# Side-chain changes in a minibinder against a Fusobacterium amidase

The binder covers a surface of Fusobacterium N-acetylmuramoyl-L-alanine amidase built largely from loops, where basic side chains lie among polar and hydrophobic ones. The 64-residue minibinder meets it with its third helix. All structures and binding outcomes here are computed, not measured.

Target sequence: MEKVALVVGHNERSKGAYSTVLNESEFDYYKEIATLINQMDESIDIYIRKPNTSYTREMSQVINSINLHTYKYVFELHFNNVTDSKVNGALCLAYHNSTKGLSIAKEFLERLCKEYNLKNKGIVKIKSSNERGGFGICKTNCPYVLIEPFFGNNMEANKFVDKEKFANFLLKFIQEV

Starting binder sequence: SRFDGMTARERFEELIRLLPDADDLRDEYERRFGNADPDDEDTQIRMSLEADRLEELYEDDQGQ

A model of the two together, with the target as the first chain:
Amino acid sequence: MEKVALVVGHNERSKGAYSTVLNESEFDYYKEIATLINQMDESIDIYIRKPNTSYTREMSQVINSINLHTYKYVFELHFNNVTDSKVNGALCLAYHNSTKGLSIAKEFLERLCKEYNLKNKGIVKIKSSNERGGFGICKTNCPYVLIEPFFGNNMEANKFVDKEKFANFLLKFIQEV
Amino acid sequence: SRFDGMTARERFEELIRLLPDADDLRDEYERRFGNADPDDEDTQIRMSLEADRLEELYEDDQGQ
């Protein structure tokens, strides 16, 4: 049985972007989303980087743990943030040569953008572990997609205030794709 | 965060100032973005993604 895993993109030491619309950090937002998903389906594994002295040490532990399994795919959970509040849209990052990863990212963006009426900014193709998301994308043994469903300072972030709705959307995606 | 309120360009420039071996990063930045419109949406997104990665390197440098 192939399982899917979720990586919360940040942690307690370094909480990621802060959304002025959600009034919440990336980590706090996605920790709750991941918790809701796991409560609804305990077959979905949740990874959070244990705080350590550096990003690289933290992420290496997550990657090593993921690589003990044969996951169908992994989502790393983020939202974007820029100070220009007019910048919007959904995007994913995936490995440039991963046919499965690119297919999953494309399907995710199509369904997400239809459900939430969002601009589809497409897939940023990653080639190196030195790029954004590159540790998970390049060093795991499975398809790995980093999602950026919205920009935290854009008004569209209000569409994601209902955490149960978004958790159910993600769960339905995972169960069908 | 010390980068709160900064544009993607401002955050990127601050990060290359703070990181060791900044000269190579500055040259790469000028080559890729020196003539780019800072208000262009796709440019802002690309710069933000790169700044996010540099921030991870900065965290590594601070943690030793």
């Amino acid at each position: 049985m192939e399982k899917v895993a979720l990586v919360v993109g940040h942690n307690e030491r370094s909480k990621g972007a802060y959304s002025t619309v959600l009034n919440e950090s990336e980590f706090d937002y996605y920790k709750e989303i991941a918790t809701l998903i796991n409560q609804m389906d305990e077959s979905i594994d949740i990874y959070i980087r244990k705080p350590n002295t550096s990003y690289t040490r933290e992420m290496s532990q997550v990657i090593n743990s993921i690589n003990l399994h044969t996951y169908k795919y992994v989502f790393e959970l983020h939202f974007n943030n820029v100070t220009d509040s007019k910048v919007n849209g959904a995007l994913c990052l995936a490995y440039h040569n991963s046919t499965k990863g690119l297919s999953i990212a494309k399907e995710f963006l199509e369904r997400l953008c239809k459900e939430y009426n969002l601009k589809n900014k497409g897939i940023v193709k990653i080639k190196s572990s030195n790029e954004r998301g590159g540790f998970g994308i390049c060093k795991t043994n499975c398809p790995y997609v980093l999602i950026e469903p919205f920009f935290g300072n854009n008004m569209e972030a209000n569409k994601f205030v209902d955490k149960e709705k978004f958790a159910n959307f993600l769960l339905k995606f995972i169960q069908e794709v | 965060s010390r980068f709160d309120g900064m544009t993607a360009r401002e955050r990127f420039e601050e990060l290359i100032r703070l990181l060791p071996d900044a000269d190579d990063l500055r040259d790469e930045y000028e080559r890729r973005f020196g003539n780019a419109d800072p208000d262009d949406e796709d440019t802002q997104i690309r710069m933000s993604l790169e700044a996010d990665r540099l921030e991870e390197l900065y965290e590594d440098d601070q943690g030793q």

Each candidate is made from, and compared with, the working design, meaning the best so far. Mutated residues always belong to the binder.

## 1. Arg9 and Glu59

The first candidate has glutamate in place of Arg9, a first-helix residue without lasting target contact, and aspartate in place of Glu59, which salt-bridges to target Arg13 and hydrogen-bonds to Ser14. The pair makes predicted binding weaker and is dropped.

Asp59 keeps the bridge but exchanges target Ser14 for the backbone of Tyr55, while Glu9 makes no persistent contact. These contacts do not explain the loss.

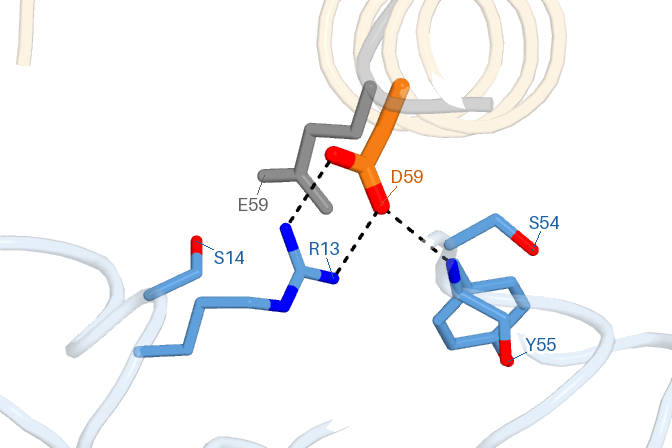
Aspartate in place of Glu59 near target Arg13, Ser14 and Tyr55, with the old side chain gray, the new one orange and the target blue. Throughout, dashed lines are the polar contacts of just the one model drawn; only those that persist from model to model count as bonds in the text.

## 2. Asp42 and Asp52

This candidate puts valine in place of Asp42, which salt-bridges to target Lys121, and glutamine in place of Asp52, which lies against target Arg132 and pairs with its charge. The computed change in binding is a large decrease.

No reliable bound arrangement emerges. Both mutations remove a negative charge facing a basic residue, and either could be responsible.

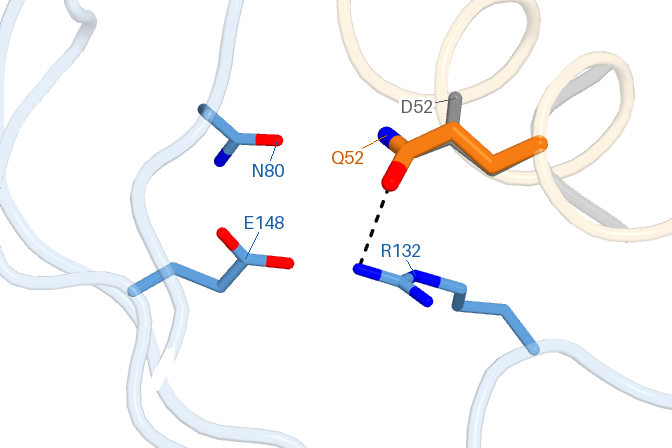
Glutamine in place of Asp52, with target Asn80, Arg132 and Glu148.

## 3. Glu56 and Asp60

Here glutamine stands in place of Glu56, which rests on target Tyr55 and salt-bridges to Arg132, and proline in place of Asp60, which touches target Ser54 and hydrogen-bonds to Tyr55 and Thr56. Compared with the working design, this is predicted to reduce affinity sharply.

The binder's placement becomes uncertain. Glutamine lacks the charge, while proline cannot make aspartate's hydrogen bonds and may distort the helix.

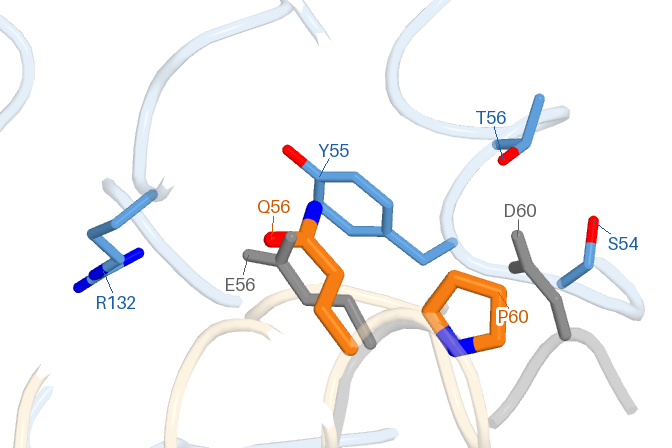
Glutamine in place of Glu56 and proline in place of Asp60, overlaid on the earlier pose beside target Tyr55, Thr56 and Arg132.

## 4. Glu56 and Gly63

The mutations are aspartate in place of Glu56, the partner of target Tyr55 and Arg132, and alanine in place of Gly63, which grazes target Thr53. In the calculation, this binder greatly underperforms the working design.

Its position on the target is unresolved. A shorter acid may not reach Arg132, though alanine could also contribute.

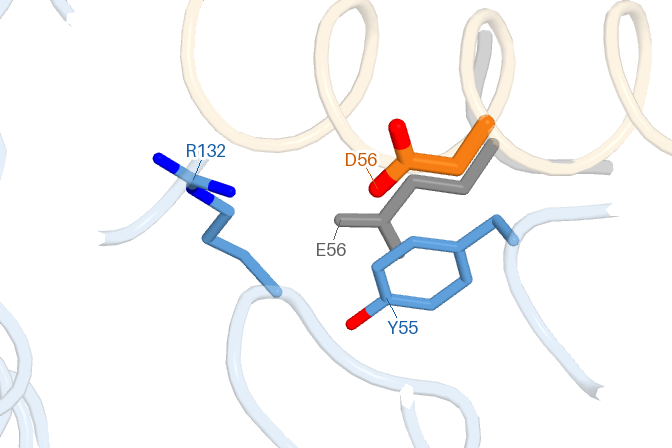
Aspartate in place of Glu56, with target Tyr55 and Arg132.

## 5. Glu41

Proline is tried in place of Glu41, which lies against target Val87 and salt-bridges to Lys119 and Lys121. The modelled binder plausibly binds much worse.

No dependable complex is obtained. Proline removes the charge and constrains the backbone, and the lost lysine pairing is a likely cause.

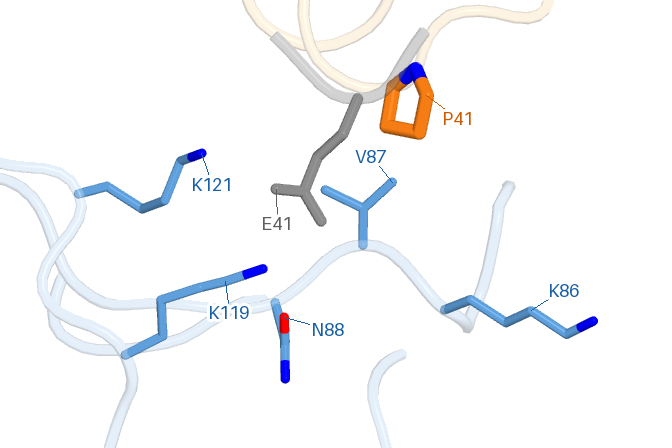
Proline in place of Glu41, overlaid on the earlier pose near target Val87, Lys119 and Lys121.

## 6. Glu13 and Met47

This candidate carries alanine in place of Glu13, in the first helix, and isoleucine in place of Met47, in the third. Neither original residue touches the target consistently. The pair makes predicted binding stronger, and the candidate becomes the working design.

The new residues also lack lasting contacts, leaving the gain unexplained. An effect on the binder's own fold is possible, but neither mutation can be credited separately.

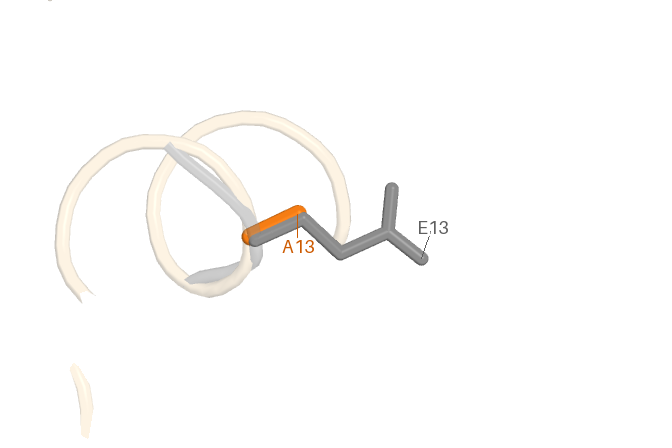
Alanine in place of binder Glu13, with no target residue near enough to draw.

## 7. Thr43 and Glu56

Valine in place of Thr43, which has no regular target partner, accompanies aspartate in place of Glu56, which contacts target Tyr55 and Arg132. The computed change in binding is a steep decrease.

Val43 stays out of contact, and the backbone of binder Met6 gains a hydrogen bond to target Thr83. Asp56 still rests on Tyr55 but loses the Arg132 bridge, probably the main cost.

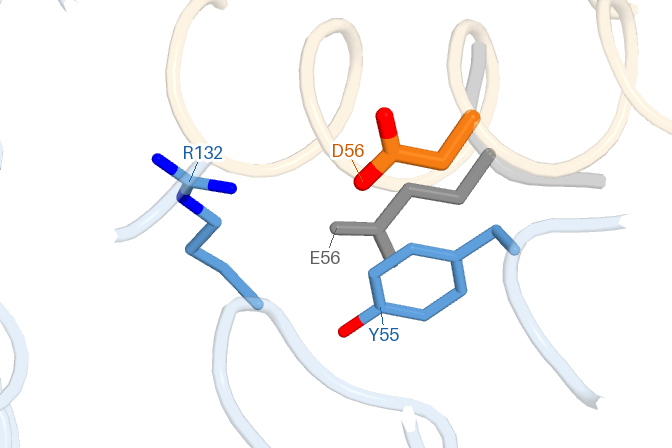
Aspartate in place of Glu56 beside target Tyr55 and Arg132.

## 8. Glu56

The sole mutation is aspartate in place of Glu56, the residue spanning target Tyr55 and Arg132. It is predicted to reduce affinity greatly relative to the working design.

The binding geometry is uncertain. Charge is conserved and only a methylene group is removed, so reach appears to matter here.

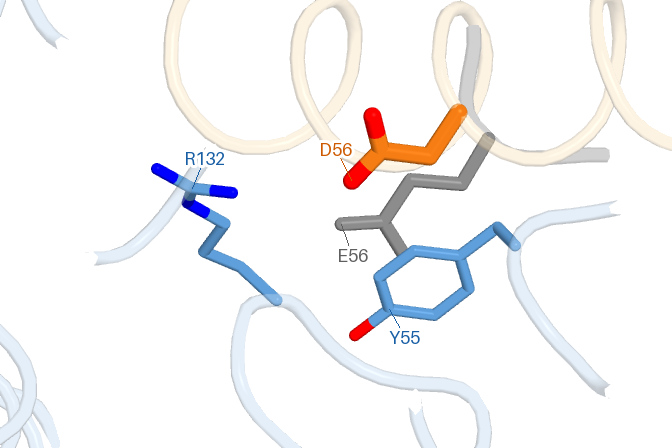
Target Tyr55 and Arg132 around aspartate in place of Glu56.

## 9. Asp52 and Glu56

This candidate combines glutamine in place of Asp52 with aspartate in place of Glu56. Both original acids pair with target Arg132, and Asp52 also lies near the like-charged target Glu148. The modelled binder falls far behind the working design.

It cannot be placed reliably. Asp56 alone suffices for a large predicted loss, which obscures the effect of glutamine.

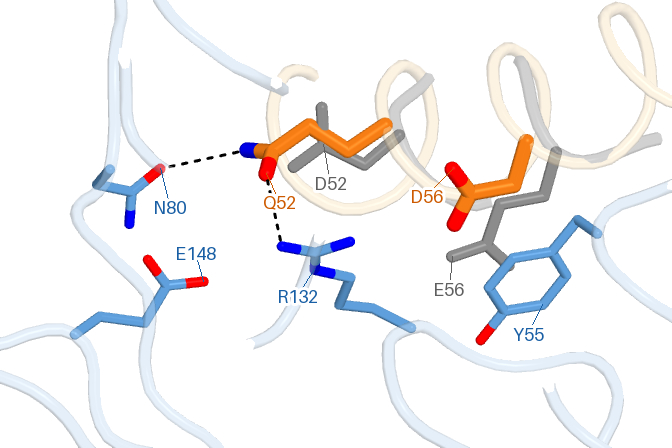
Glutamine in place of Asp52 and aspartate in place of Glu56, with target Tyr55, Arg132 and Glu148.

## 10. Glu41 and Arg46

The mutations are tyrosine in place of Glu41, which engages target Val87, Lys119 and Lys121, and alanine in place of Arg46, which brushes target Val124. The prediction suggests much poorer binding.

No trustworthy arrangement results. As with proline, losing the acid facing the lysines is a plausible cause, although Ala46 is not tested separately.

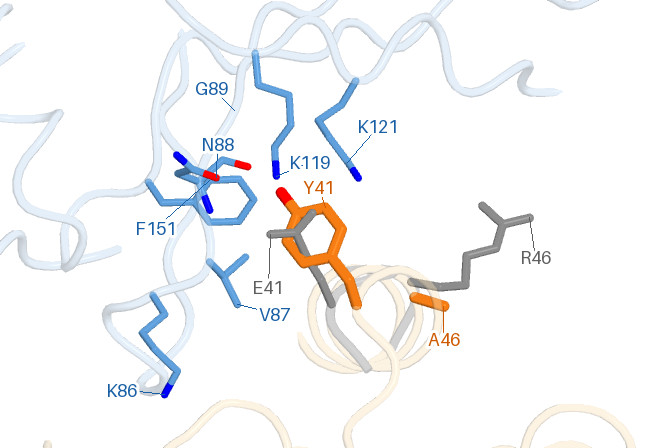
Tyrosine in place of Glu41 and alanine in place of Arg46, overlaid on the earlier pose near target Val87, Lys119, Lys121 and Phe151.

## 11. Asp52

Glutamine is tried alone in place of Asp52, which salt-bridges to target Arg132 close to Glu148. It makes predicted binding weaker.

Gln52 still lies against Arg132, with a hydrogen bond replacing the salt bridge. Attraction to the arginine apparently outweighs any repulsion from Glu148. The loss is milder than in candidate 2, hinting that Val42 contributes there, although the backgrounds differ.

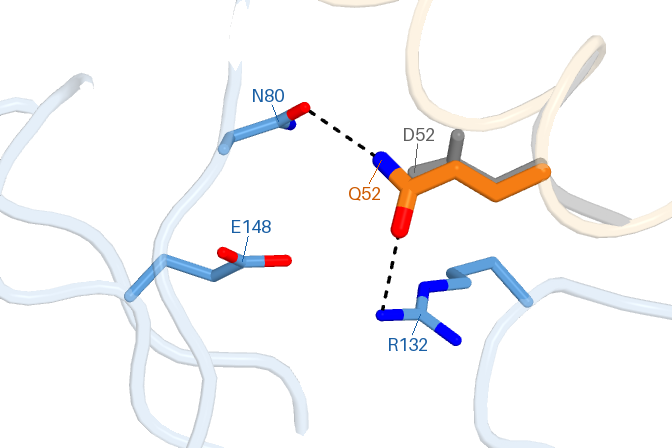
Glutamine in place of Asp52 near target Asn80, Arg132 and Glu148.

## 12. Asp4

This candidate has serine in place of Asp4, a loop residue without sustained target contact. Computed binding is essentially unchanged, and the working design stays as it is.

Ser4 likewise has no partner, consistent with a position that contributes little to the interface.

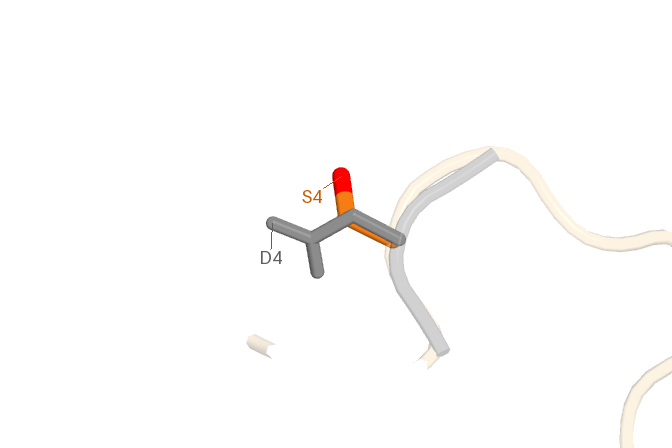
Serine in place of Asp4, with no target residue near enough to draw.

## 13. Glu59

The mutation is aspartate in place of Glu59, which salt-bridges to target Arg13 and hydrogen-bonds to Ser14. It is predicted to enhance affinity and joins Ala13 and Ile47 in the working design.

Asp59 retains the bridge and hydrogen-bonds to the target Tyr55 backbone instead of Ser14. Binder Asp60 stops resting on target Ser54, while the backbone of binder Gly63 gains a hydrogen bond to target Arg57. The shorter acid may seat this end of the helix better. The result also points to Glu9 as the liability in candidate 1, though that background lacks Ala13 and Ile47.

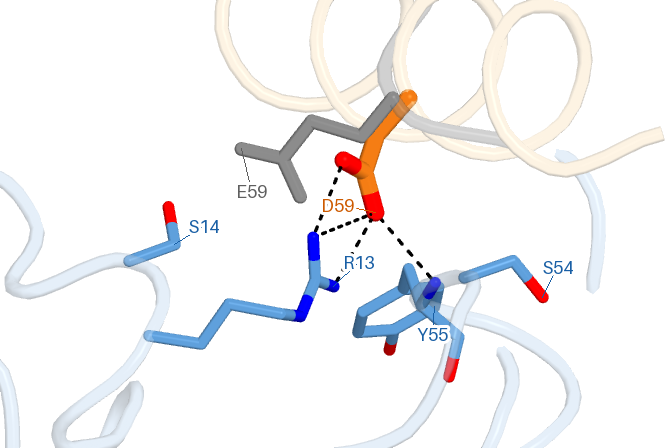
Aspartate in place of Glu59, with target Arg13, Ser14, Ser54 and Tyr55.

## 14. Glu41 and Asp60

Histidine in place of Glu41, the partner of target Val87, Lys119 and Lys121, accompanies asparagine in place of Asp60, which hydrogen-bonds to target Tyr55 and Thr56. In the calculation, the binder underperforms the working design by a wide margin.

Its placement is indeterminate. Histidine cannot supply a negative charge, and asparagine is a poorer hydrogen-bond acceptor than aspartate, so both may contribute.

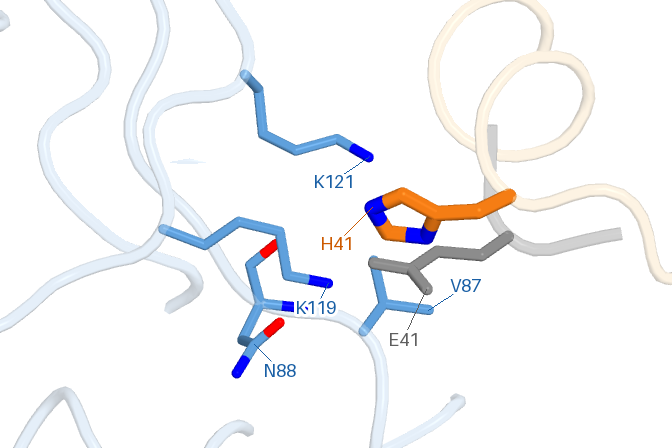
Histidine in place of Glu41, overlaid on the earlier pose near target Val87, Lys119 and Lys121.

## 15. Arg9 and Glu56

This candidate has glutamate in place of Arg9, which lacks a regular partner, and aspartate in place of Glu56, which meets target Tyr55 and Arg132. The modelled binder plausibly binds far worse.

Glu9 forms no lasting contact, and Asp56 keeps only Tyr55. The missing Arg132 bridge is again the likely cause.

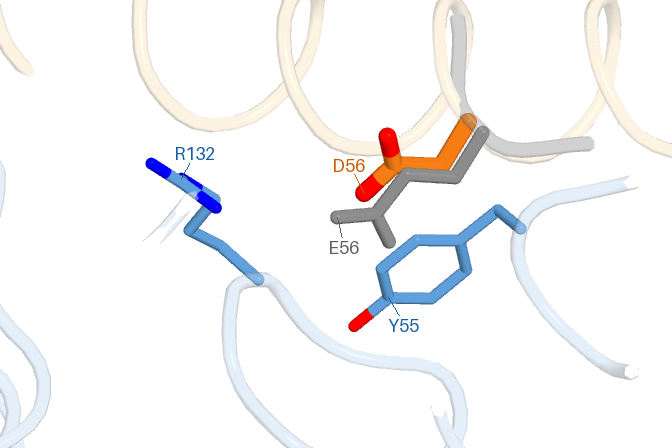
Aspartate in place of Glu56 near target Tyr55 and Arg132.

## 16. Asp4 and Glu56

Serine in place of Asp4, outside the interface, is paired with aspartate in place of Glu56, which touches target Tyr55 and Arg132. Together they make predicted binding much weaker.

Ser4 remains without a partner. Asp56 keeps Tyr55 but loses the bridge, and binder Asp52 no longer sits close to target Glu148. Since Ser4 alone is neutral in candidate 12, the shortened acid probably accounts for the loss.

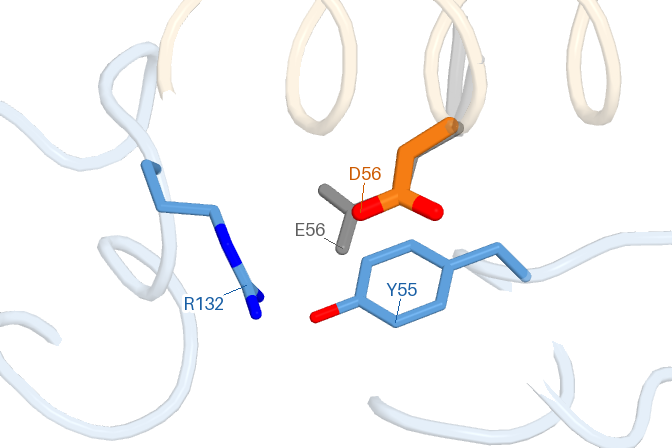
Aspartate in place of Glu56, shown with target Tyr55 and Arg132.

## What the predictions favor

The best design is candidate 13, which carries Ala13, Ile47 and Asp59. It has a confidently modelled interface and is predicted to bind far better than the start.

Final binder sequence: SRFDGMTARERFAELIRLLPDADDLRDEYERRFGNADPDDEDTQIRISLEADRLEELYDDDQGQ

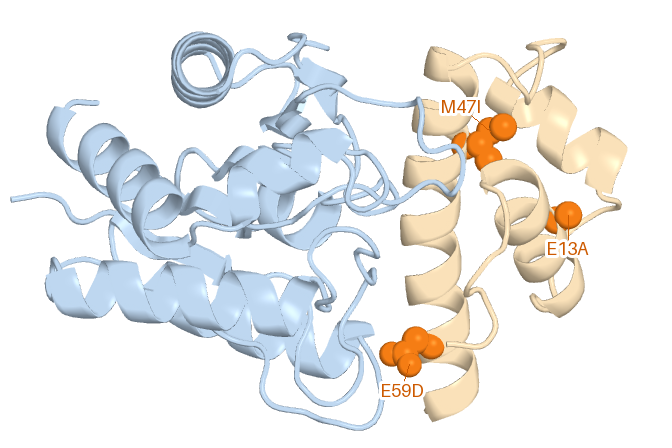
The final complex, with the target pale blue, the binder pale orange and side chains that differ from the start as orange spheres.

The predictions favor a helix presenting acids of suitable length to the target's basic residues. Binder Glu41, with Asp42 beside it, meets the Lys119 and Lys121 patch, while Asp52 and Glu56 engage target Arg132. Position 56 appears to need glutamate's reach, whereas position 59 favors aspartate against target Arg13 and the Tyr55 backbone. Binder Asp60 hydrogen-bonds to target Tyr55 and Thr56, although neither it nor Asp42 is mutated alone.

Between these acids, the hydrophobic binder Ile45 rests on target Val87 and Phe151, and Leu49 on Arg132, while the polar Gln44, Ser48 and Arg53 supply hydrogen bonds. None of these is varied. Ala13 and Ile47 are favored as a pair, for reasons the contacts do not reveal. The changes to avoid, according to the predictions, are shortening Glu56, neutralizing the interface acids and putting proline in the binding helix.